Nanobody substitutions against a polyhydroxyalkanoic acid system protein

A phenylalanine lies on a helix of our target, a polyhydroxyalkanoic acid system protein from Pseudomonadota, with methionines and isoleucines as neighbours. Charged side chains and loops border this nonpolar patch. All structures and binding effects here are computed rather than measured, and they could be mistaken.

The target, possibly one domain of the protein: MSNIHINYPMPCSLEQSKEVIQELLNDLAEKYYIHHHAIGENHYQLKGSGIKGEVKLDHQELIVTAQLNLMMMAFKPIIEKEIHNQLDKSFAHLS

The starting nanobody: QVQLQESGGGLVQAGGSLRLSCAASGNIFALALAGWYRQAPGKEREFVAAITYSGITNYADSVKGRFTISRDNAKNTVYLQMNSLKPEDTAVYYCASGGLKYWGQGTQVTVSS

Structure prediction before any mutation:
């Protein structure tokens, strides 16, 4: 069932936004085994064990959505917080 | 392939403490999203605690304040410190990771009154 939905404002250049996206995607793949596949410009499908989702950039915001299976629901709050923290970290280093 | 090995279970009197360990092999992110579950006889497996690679934690209400999950990334190991144990905590404790794809064999915890 879908239960992760993050809208993250990106008041920065398109090039900076792409850098933040790539850092997020690499982190998800490397640490959490959540693999990504491009399905359009700045639009990615996510797949992992017990989780599936999308990452999409609108010019003004990054949208991360995911569905977790029943047993993964206990991980929802810590996954959401981890994604927010990674985005905050990546955005803070855009200088 | 990821393999998980629990240790640290045993018999302890109510009010006592135990520390469970879950060591992983395979790669350095095998326990990046890890958790402990437990199953008592005749009951469904239930969530106990979870931890992310960066150390963000979540706990079942029944263990908050008594159990602490932690990790040592250098040893590729996750721990569950169980304090103030109650007979109701008696169960087989399982380590899980990889979106619950990988599970250990379990370690028995028995709390006597």
């Amino acid at each position: 069932m879908s239960n992760i939905h993050i809208n993250y404002p990106m008041p920065c250049s398109l090039e900076q936004s792409k850098e933040v996206i790539q850092e997020l995607l690499n982190d998800l793949a490397e640490k959490y085994y959540i693999h990504h596949h491009a399905i359009g410009e700045n639009h990615y499908q996510l797949k992992g064990s017990g989780i599936k989702g999308e990452v999409k950039l609108d010019h003004q915001e990054l949208i991360v959505t995911a569905q977790l299976n029943l047993m993964m629901m206990a991980f929802k709050p810590i996954i959401e917080k981890e994604i927010h923290n990674q985005l905050d970290k990546s955005f803070a280093h855009l200088s | 392939q990821v393999q998980l090995q629990e240790s640290g279970g045993g018999l302890v009197q109510a009010g006592g403490s135990l520390r469970l360990s879950c060591a992983a092999s395979g790669n350095i992110f095998a326990l990046a999203l890890a958790g402990w579950y437990r199953q008592a006889p005749g009951k469904e497996r239930e969530f106990v605690a979870a931890i992310t690679y960066s150390g963000i934690t979540n706990y079942a209400d029944s263990v908050k304040g008594r159990f602490t999950i932690s990790r040592d990334n250098a040893k590729n190991t996750v721990y569950l410190q169980m304090n103030s144990l109650k007979p109701e905590d008696t169960a087989v404790y399982y380590c899980a990771s990889g979106g619950l794809k990988y599970w250990g064999q379990g370690t028995q915890v028995t709390v006597s009154s």

Numbering runs sequentially along each chain, without an antibody scheme. That phenylalanine is target Phe75, initially contacted by the binder's Leu33 (CDR1), Tyr37 (framework), Ala50 (CDR2) and Leu100 (CDR3). Every substitution is in the binder, and each design is compared with the baseline, the best design so far.

Introduced into CDR3, G98T gives a predicted affinity that is about conserved. Gly98 only grazes target Tyr33 and Ser49, while threonine rests against that tyrosine. The added contact brings no evident benefit, so the baseline stands.

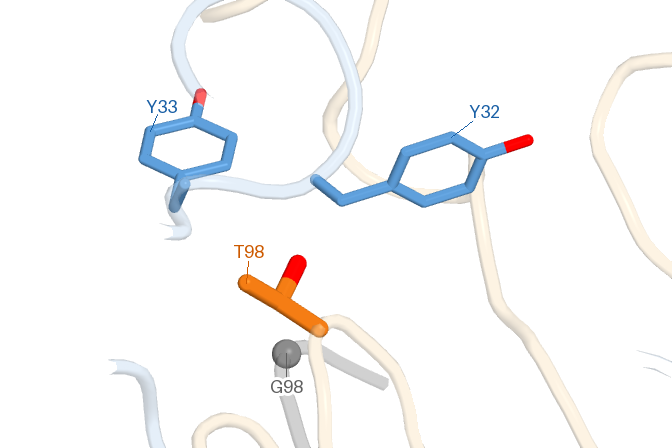
G98T near target Tyr32 and Tyr33, with the old side chain gray, the new one orange and target residues blue. Here and below, any dashes link polar atoms that lie close in one sampled model; the text counts only contacts that most of the models share.

When Y53H/S54D is introduced into CDR2, predicted binding is greatly weakened. Binder Tyr53 had skimmed target Tyr32, and Ser54 had hydrogen-bonded to target Glu82. An aspartate near that glutamate could be repelled, but the variant has no reliable placement, and neither substitution is isolated.

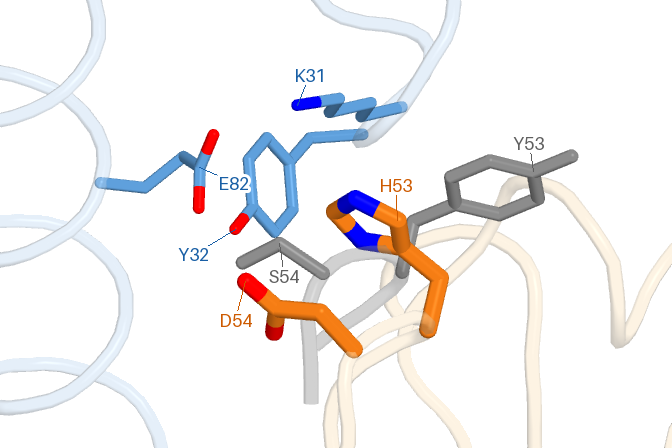
Y53H/S54D with target Lys31, Tyr32 and Glu82.

According to the structural model, S54D/L100Y sharply decreases binding. Besides changing the serine again, it replaces a leucine lying against target Met71, Met72 and Phe75. Tyrosine may be too large or polar there, though without a dependable complex we cannot tell.

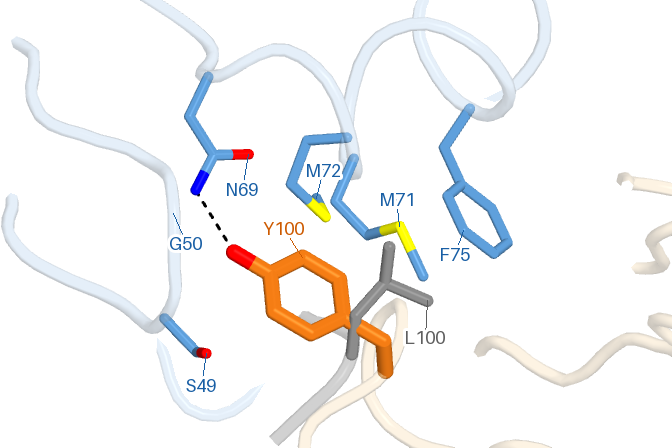
L100Y with target Met71, Met72 and Phe75.

For A32M/L100F, the prediction is a decline from the baseline. Binder residue 32, in CDR1, trades target Lys31 for Tyr32 and Glu82, while Phe100 keeps target Met71 and Phe75 but loses Met72. The binder shifts, and its Phe29 leaves target Glu30 and Lys31. Added bulk may be displacing it.

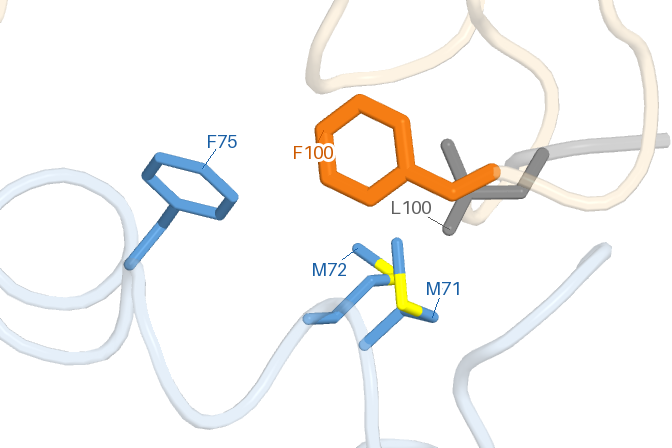
L100F with target Met71, Met72 and Phe75.

G35W/I51W seems to diminish predicted affinity severely. Binder Gly35 (CDR1) and Ile51 (CDR2) had only brushed target Phe75 and Ile78, respectively. No convincing complex emerges, perhaps because the tryptophans crowd the interface or the nanobody's own core.

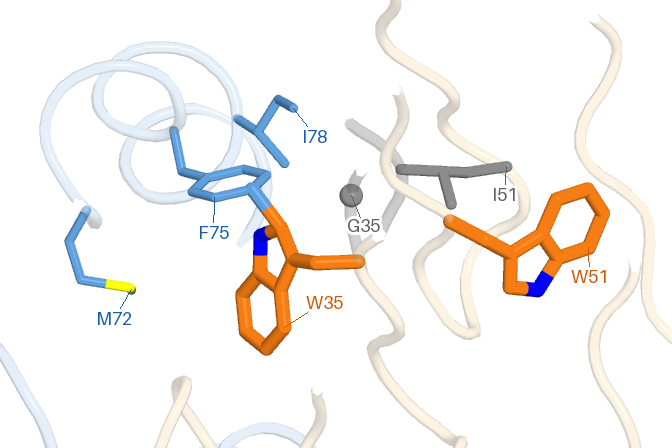
G35W/I51W with target Met72, Phe75 and Ile78.

F29K/A34I, in CDR1, likely makes the modelled binder looser. Binder Phe29 lies along target Glu30 and Lys31, whereas lysine keeps only Glu30, possibly disfavored by the other lysine's charge. Binder Ile34 also loses alanine's marginal contact with target Phe75, so either change could be responsible.

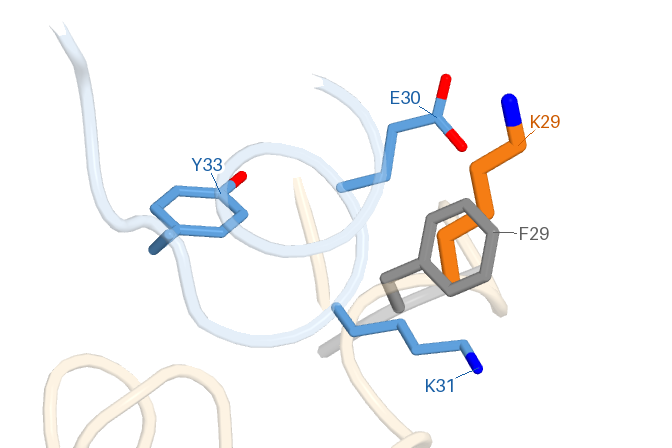
F29K with target Glu30, Lys31 and Tyr33.

Introduced into CDR3, G98A/G99M gives an improved predicted affinity. Binder Ala98 now meets target Phe75. Met99 gives up glycine's backbone hydrogen bond to target Ser49 but reaches target Tyr32, Ile34 and Met72. Burying more nonpolar surface plausibly outweighs binder Tyr37 losing target Met71. This pair enters the baseline.

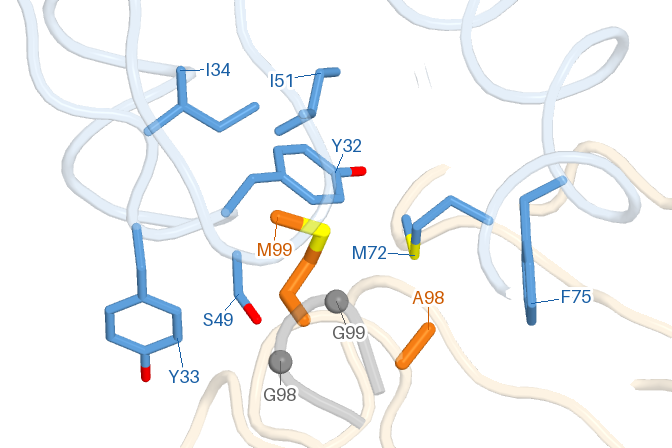
G98A/G99M with target Tyr32, Ile34, Met72 and Phe75.

When S54D/K101E is added, predicted binding is improved. In CDR3, binder Lys101 had hydrogen-bonded to target Ser49; glutamate instead bonds to target Asn69 and the Gly50 backbone. Binder Asp54 loses serine's bond to target Glu82 and has no steady partner in the shifted complex. The glutamate's bonds may explain the gain, although it is not tested alone. Both substitutions are kept. Notice that S54D also appeared in two much poorer designs, so its context matters.

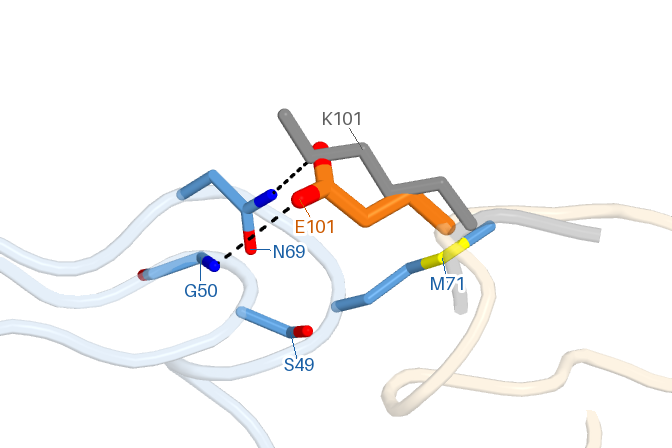
K101E with target Ser49, Gly50 and Asn69, the old binder laid onto the new pose.

According to the model, A98W greatly decreases binding. In this baseline, binder Ala98 touches target Met71 and Phe75. Tryptophan reaches target Ile51, Met72, Phe75 and Ile79, but the binder moves and its Leu33 loses target Tyr33 and Met72. The ring probably needs more room than the site offers: more contact need not mean better fit.

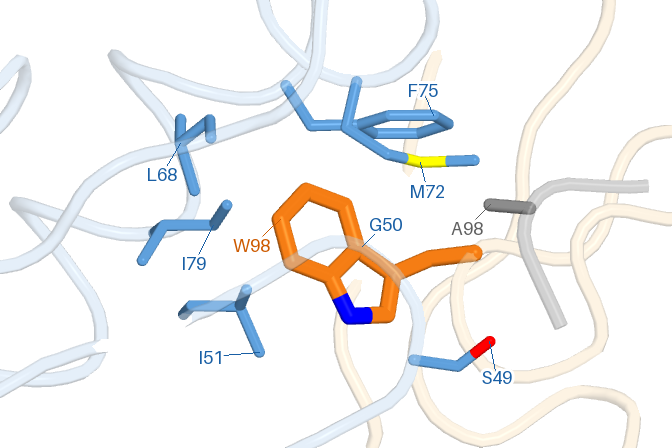
A98W with target Ile51, Met72, Phe75 and Ile79.

For L33I, the prediction is a steep decline. Binder Leu33 spans target Tyr33, Met72 and Phe75, whereas isoleucine meets Tyr32 and Phe75 in a shifted complex. These side chains are isomers, so shape is the likely cause, with isoleucine branching closer to the backbone.

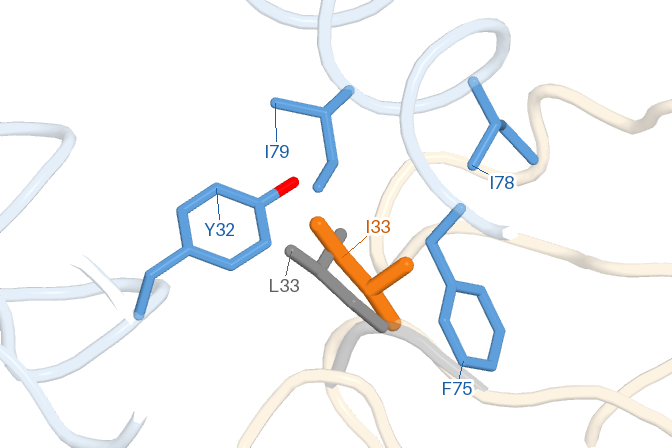
L33I with target Tyr32, Phe75, Ile78 and Ile79, the old binder laid onto the new pose.

A98Q seems to diminish predicted affinity. Glutamine hydrogen-bonds to the target's Ser49 backbone and touches its Ile51, but gives up alanine's contacts with target Met71 and Phe75 as the binder shifts. A polar bond apparently does not repay the loss of that compact nonpolar fit.

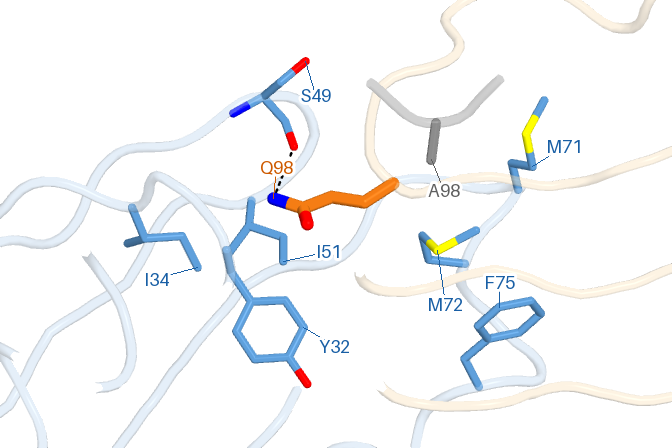
A98Q with target Ser49, Ile51, Met71 and Phe75.

A98G/M99F likely makes a looser binder in the model. Binder Gly98 exchanges the same nonpolar contacts for a backbone hydrogen bond to target Asn69. Met99, which in this baseline touches target Tyr33 and bonds through its backbone to Ser49, becomes a phenylalanine against target Tyr32, Ile51 and Met72. The missing methyl or the rigid ring could account for the decline.

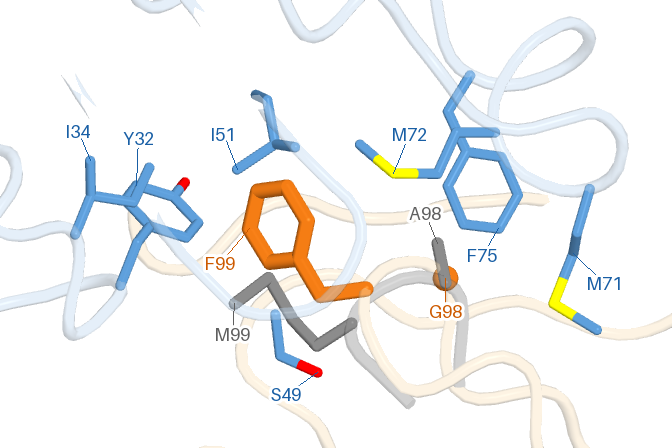
A98G/M99F with target Tyr32, Ile51, Met72 and Phe75, the old binder laid onto the new pose.

Introduced together, T52S/M99P gives a badly compromised predicted affinity. In CDR2, binder Ser52 hydrogen-bonds to target Glu82 but lacks threonine's contacts with target Phe75 and Ile78. Pro99 keeps the backbone bond to target Ser49 and swaps Tyr33 for Tyr32 and Met72. Losing threonine's methyl or constraining CDR3 may unseat the binder.

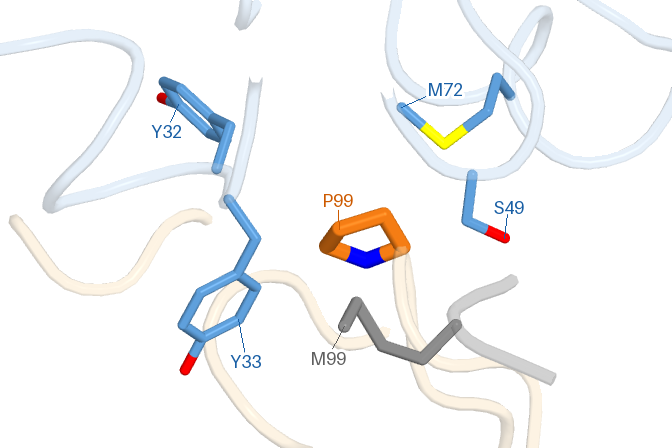
M99P with target Tyr32, Tyr33, Ser49 and Met72.

When A50Y/E101I is introduced, predicted binding is greatly weakened. Binder Ala50 sits against target Ala74 and Phe75, where tyrosine may not fit, and isoleucine cannot make Glu101's side-chain hydrogen bonds. These explanations are tentative, since the variant cannot be placed with confidence.

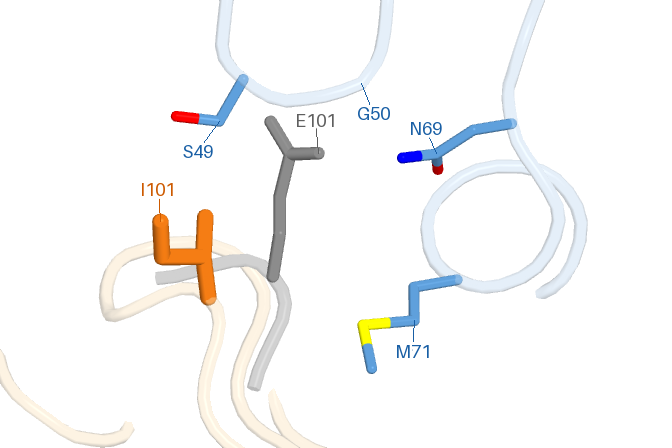
E101I with target Gly50 and Asn69, the variant laid onto the earlier design's pose.

According to the model, I28P increases binding. Neither residue at this CDR1 position makes steady contact with the target. The binder shifts, bringing its Phe29 against target Lys31, Tyr32 and Tyr33, while its Ala32 and Leu33 leave Tyr33. Proline may favor a useful loop shape, but the same Phe29 contacts arose with L33I and A98Q, so they alone do not explain the gain. Pro28 joins the baseline.

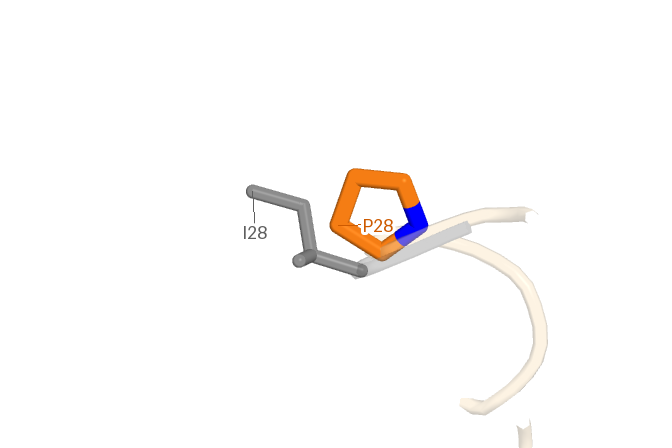
I28P, with no target residue close enough to draw and the old binder laid onto the new pose.

For A32T/E101V, the prediction is a large decline. Binder residue 32 touches target Tyr32 before and after. Valine keeps the contact that Glu101 now has with target Asn69 and adds Met71, while binder Met99 moves its backbone bond from target Asn69 to Ser49. These modest changes do not readily explain so large a loss.

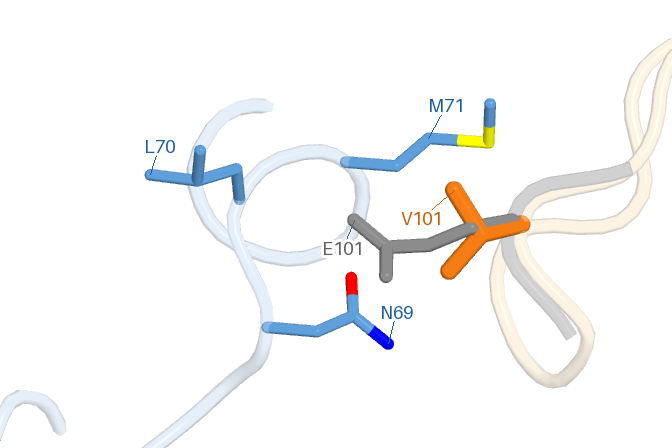
E101V with target Asn69, Leu70 and Met71.

G35P seems to leave predicted affinity roughly intact. Proline rests against target Phe75, which glycine only skirted. The binder shifts, its Ala32 and Leu33 regaining target Tyr33 as its Phe29 loses its contacts. The gains and losses may cancel, and the baseline stays.

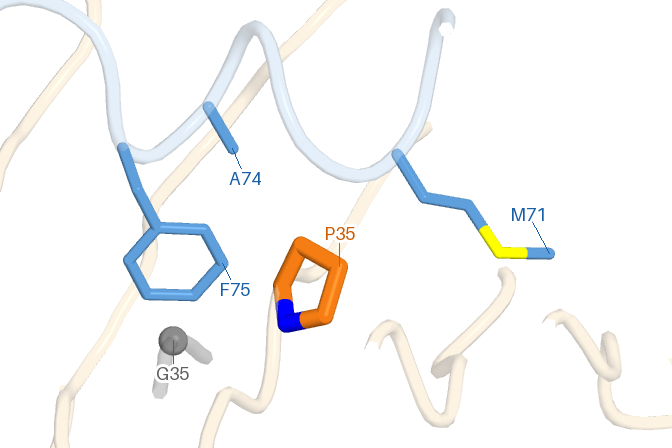
G35P with target Met71, Ala74 and Phe75.

D54E/S97T likely makes the modelled binder much looser. In this baseline, binder Asp54 forms a salt bridge with target Lys31 and a backbone hydrogen bond to Glu82, despite lying near that like charge. The longer glutamate scarcely contacts Lys31, and the binder shifts. Binder residue 97, in CDR3, only grazes target Met71 either way. The lost salt bridge is a plausible cause, though threonine might also disturb its loop.

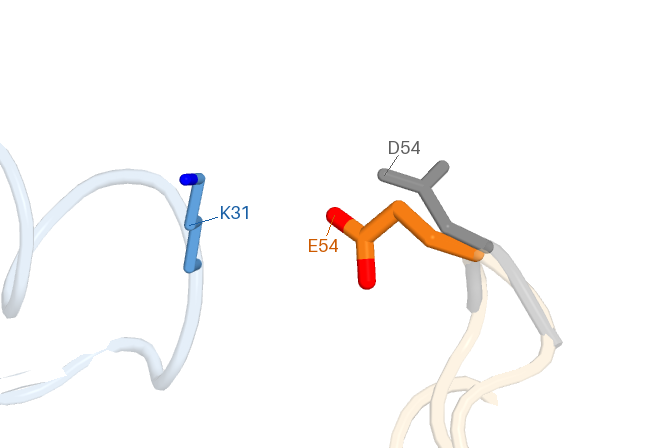
D54E with target Lys31, the old binder laid onto the new pose.

The best design overall carries I28P/S54D/G98A/G99M/K101E. It is predicted to bind far better than the start, with a confidently modelled interface.

Its sequence: QVQLQESGGGLVQAGGSLRLSCAASGNPFALALAGWYRQAPGKEREFVAAITYDGITNYADSVKGRFTISRDNAKNTVYLQMNSLKPEDTAVYYCASAMLEYWGQGTQVTVSS

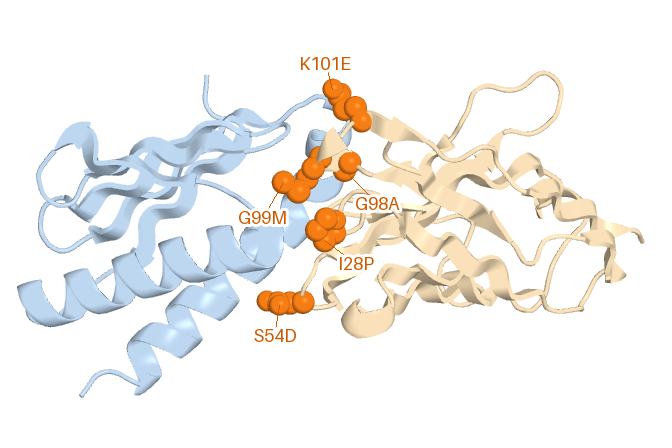
The final complex, with the target pale blue, the binder pale orange and side chains that differ from the start as orange spheres.

The predictions favor a closely fitted nonpolar centre over target Met71, Met72, Phe75 and Ile79. On the binder, that means leucine at 33, small alanines at 50 and 98, and a flexible methionine at 99 reaching target Tyr32 and Met72. The binder's Trp103 covers target Met71, while its Thr52 and Ile56 cover Ile78.

Around that centre, they favor binder Phe29 against target Lys31, Tyr32 and Tyr33, with proline before it, and Thr52 hydrogen-bonding to target Glu82. Binder Asp54 near target Lys31 and Glu101 near target Asn69 are favored as a pair. The clearest things to avoid, each tested alone, are isoleucine at binder position 33 and tryptophan or glutamine at 98. Aromatic replacements at 35, 50, 51, 99 and 100, and nonpolar ones at 101, also accompany predicted losses, but always alongside another substitution, so those warnings are less certain.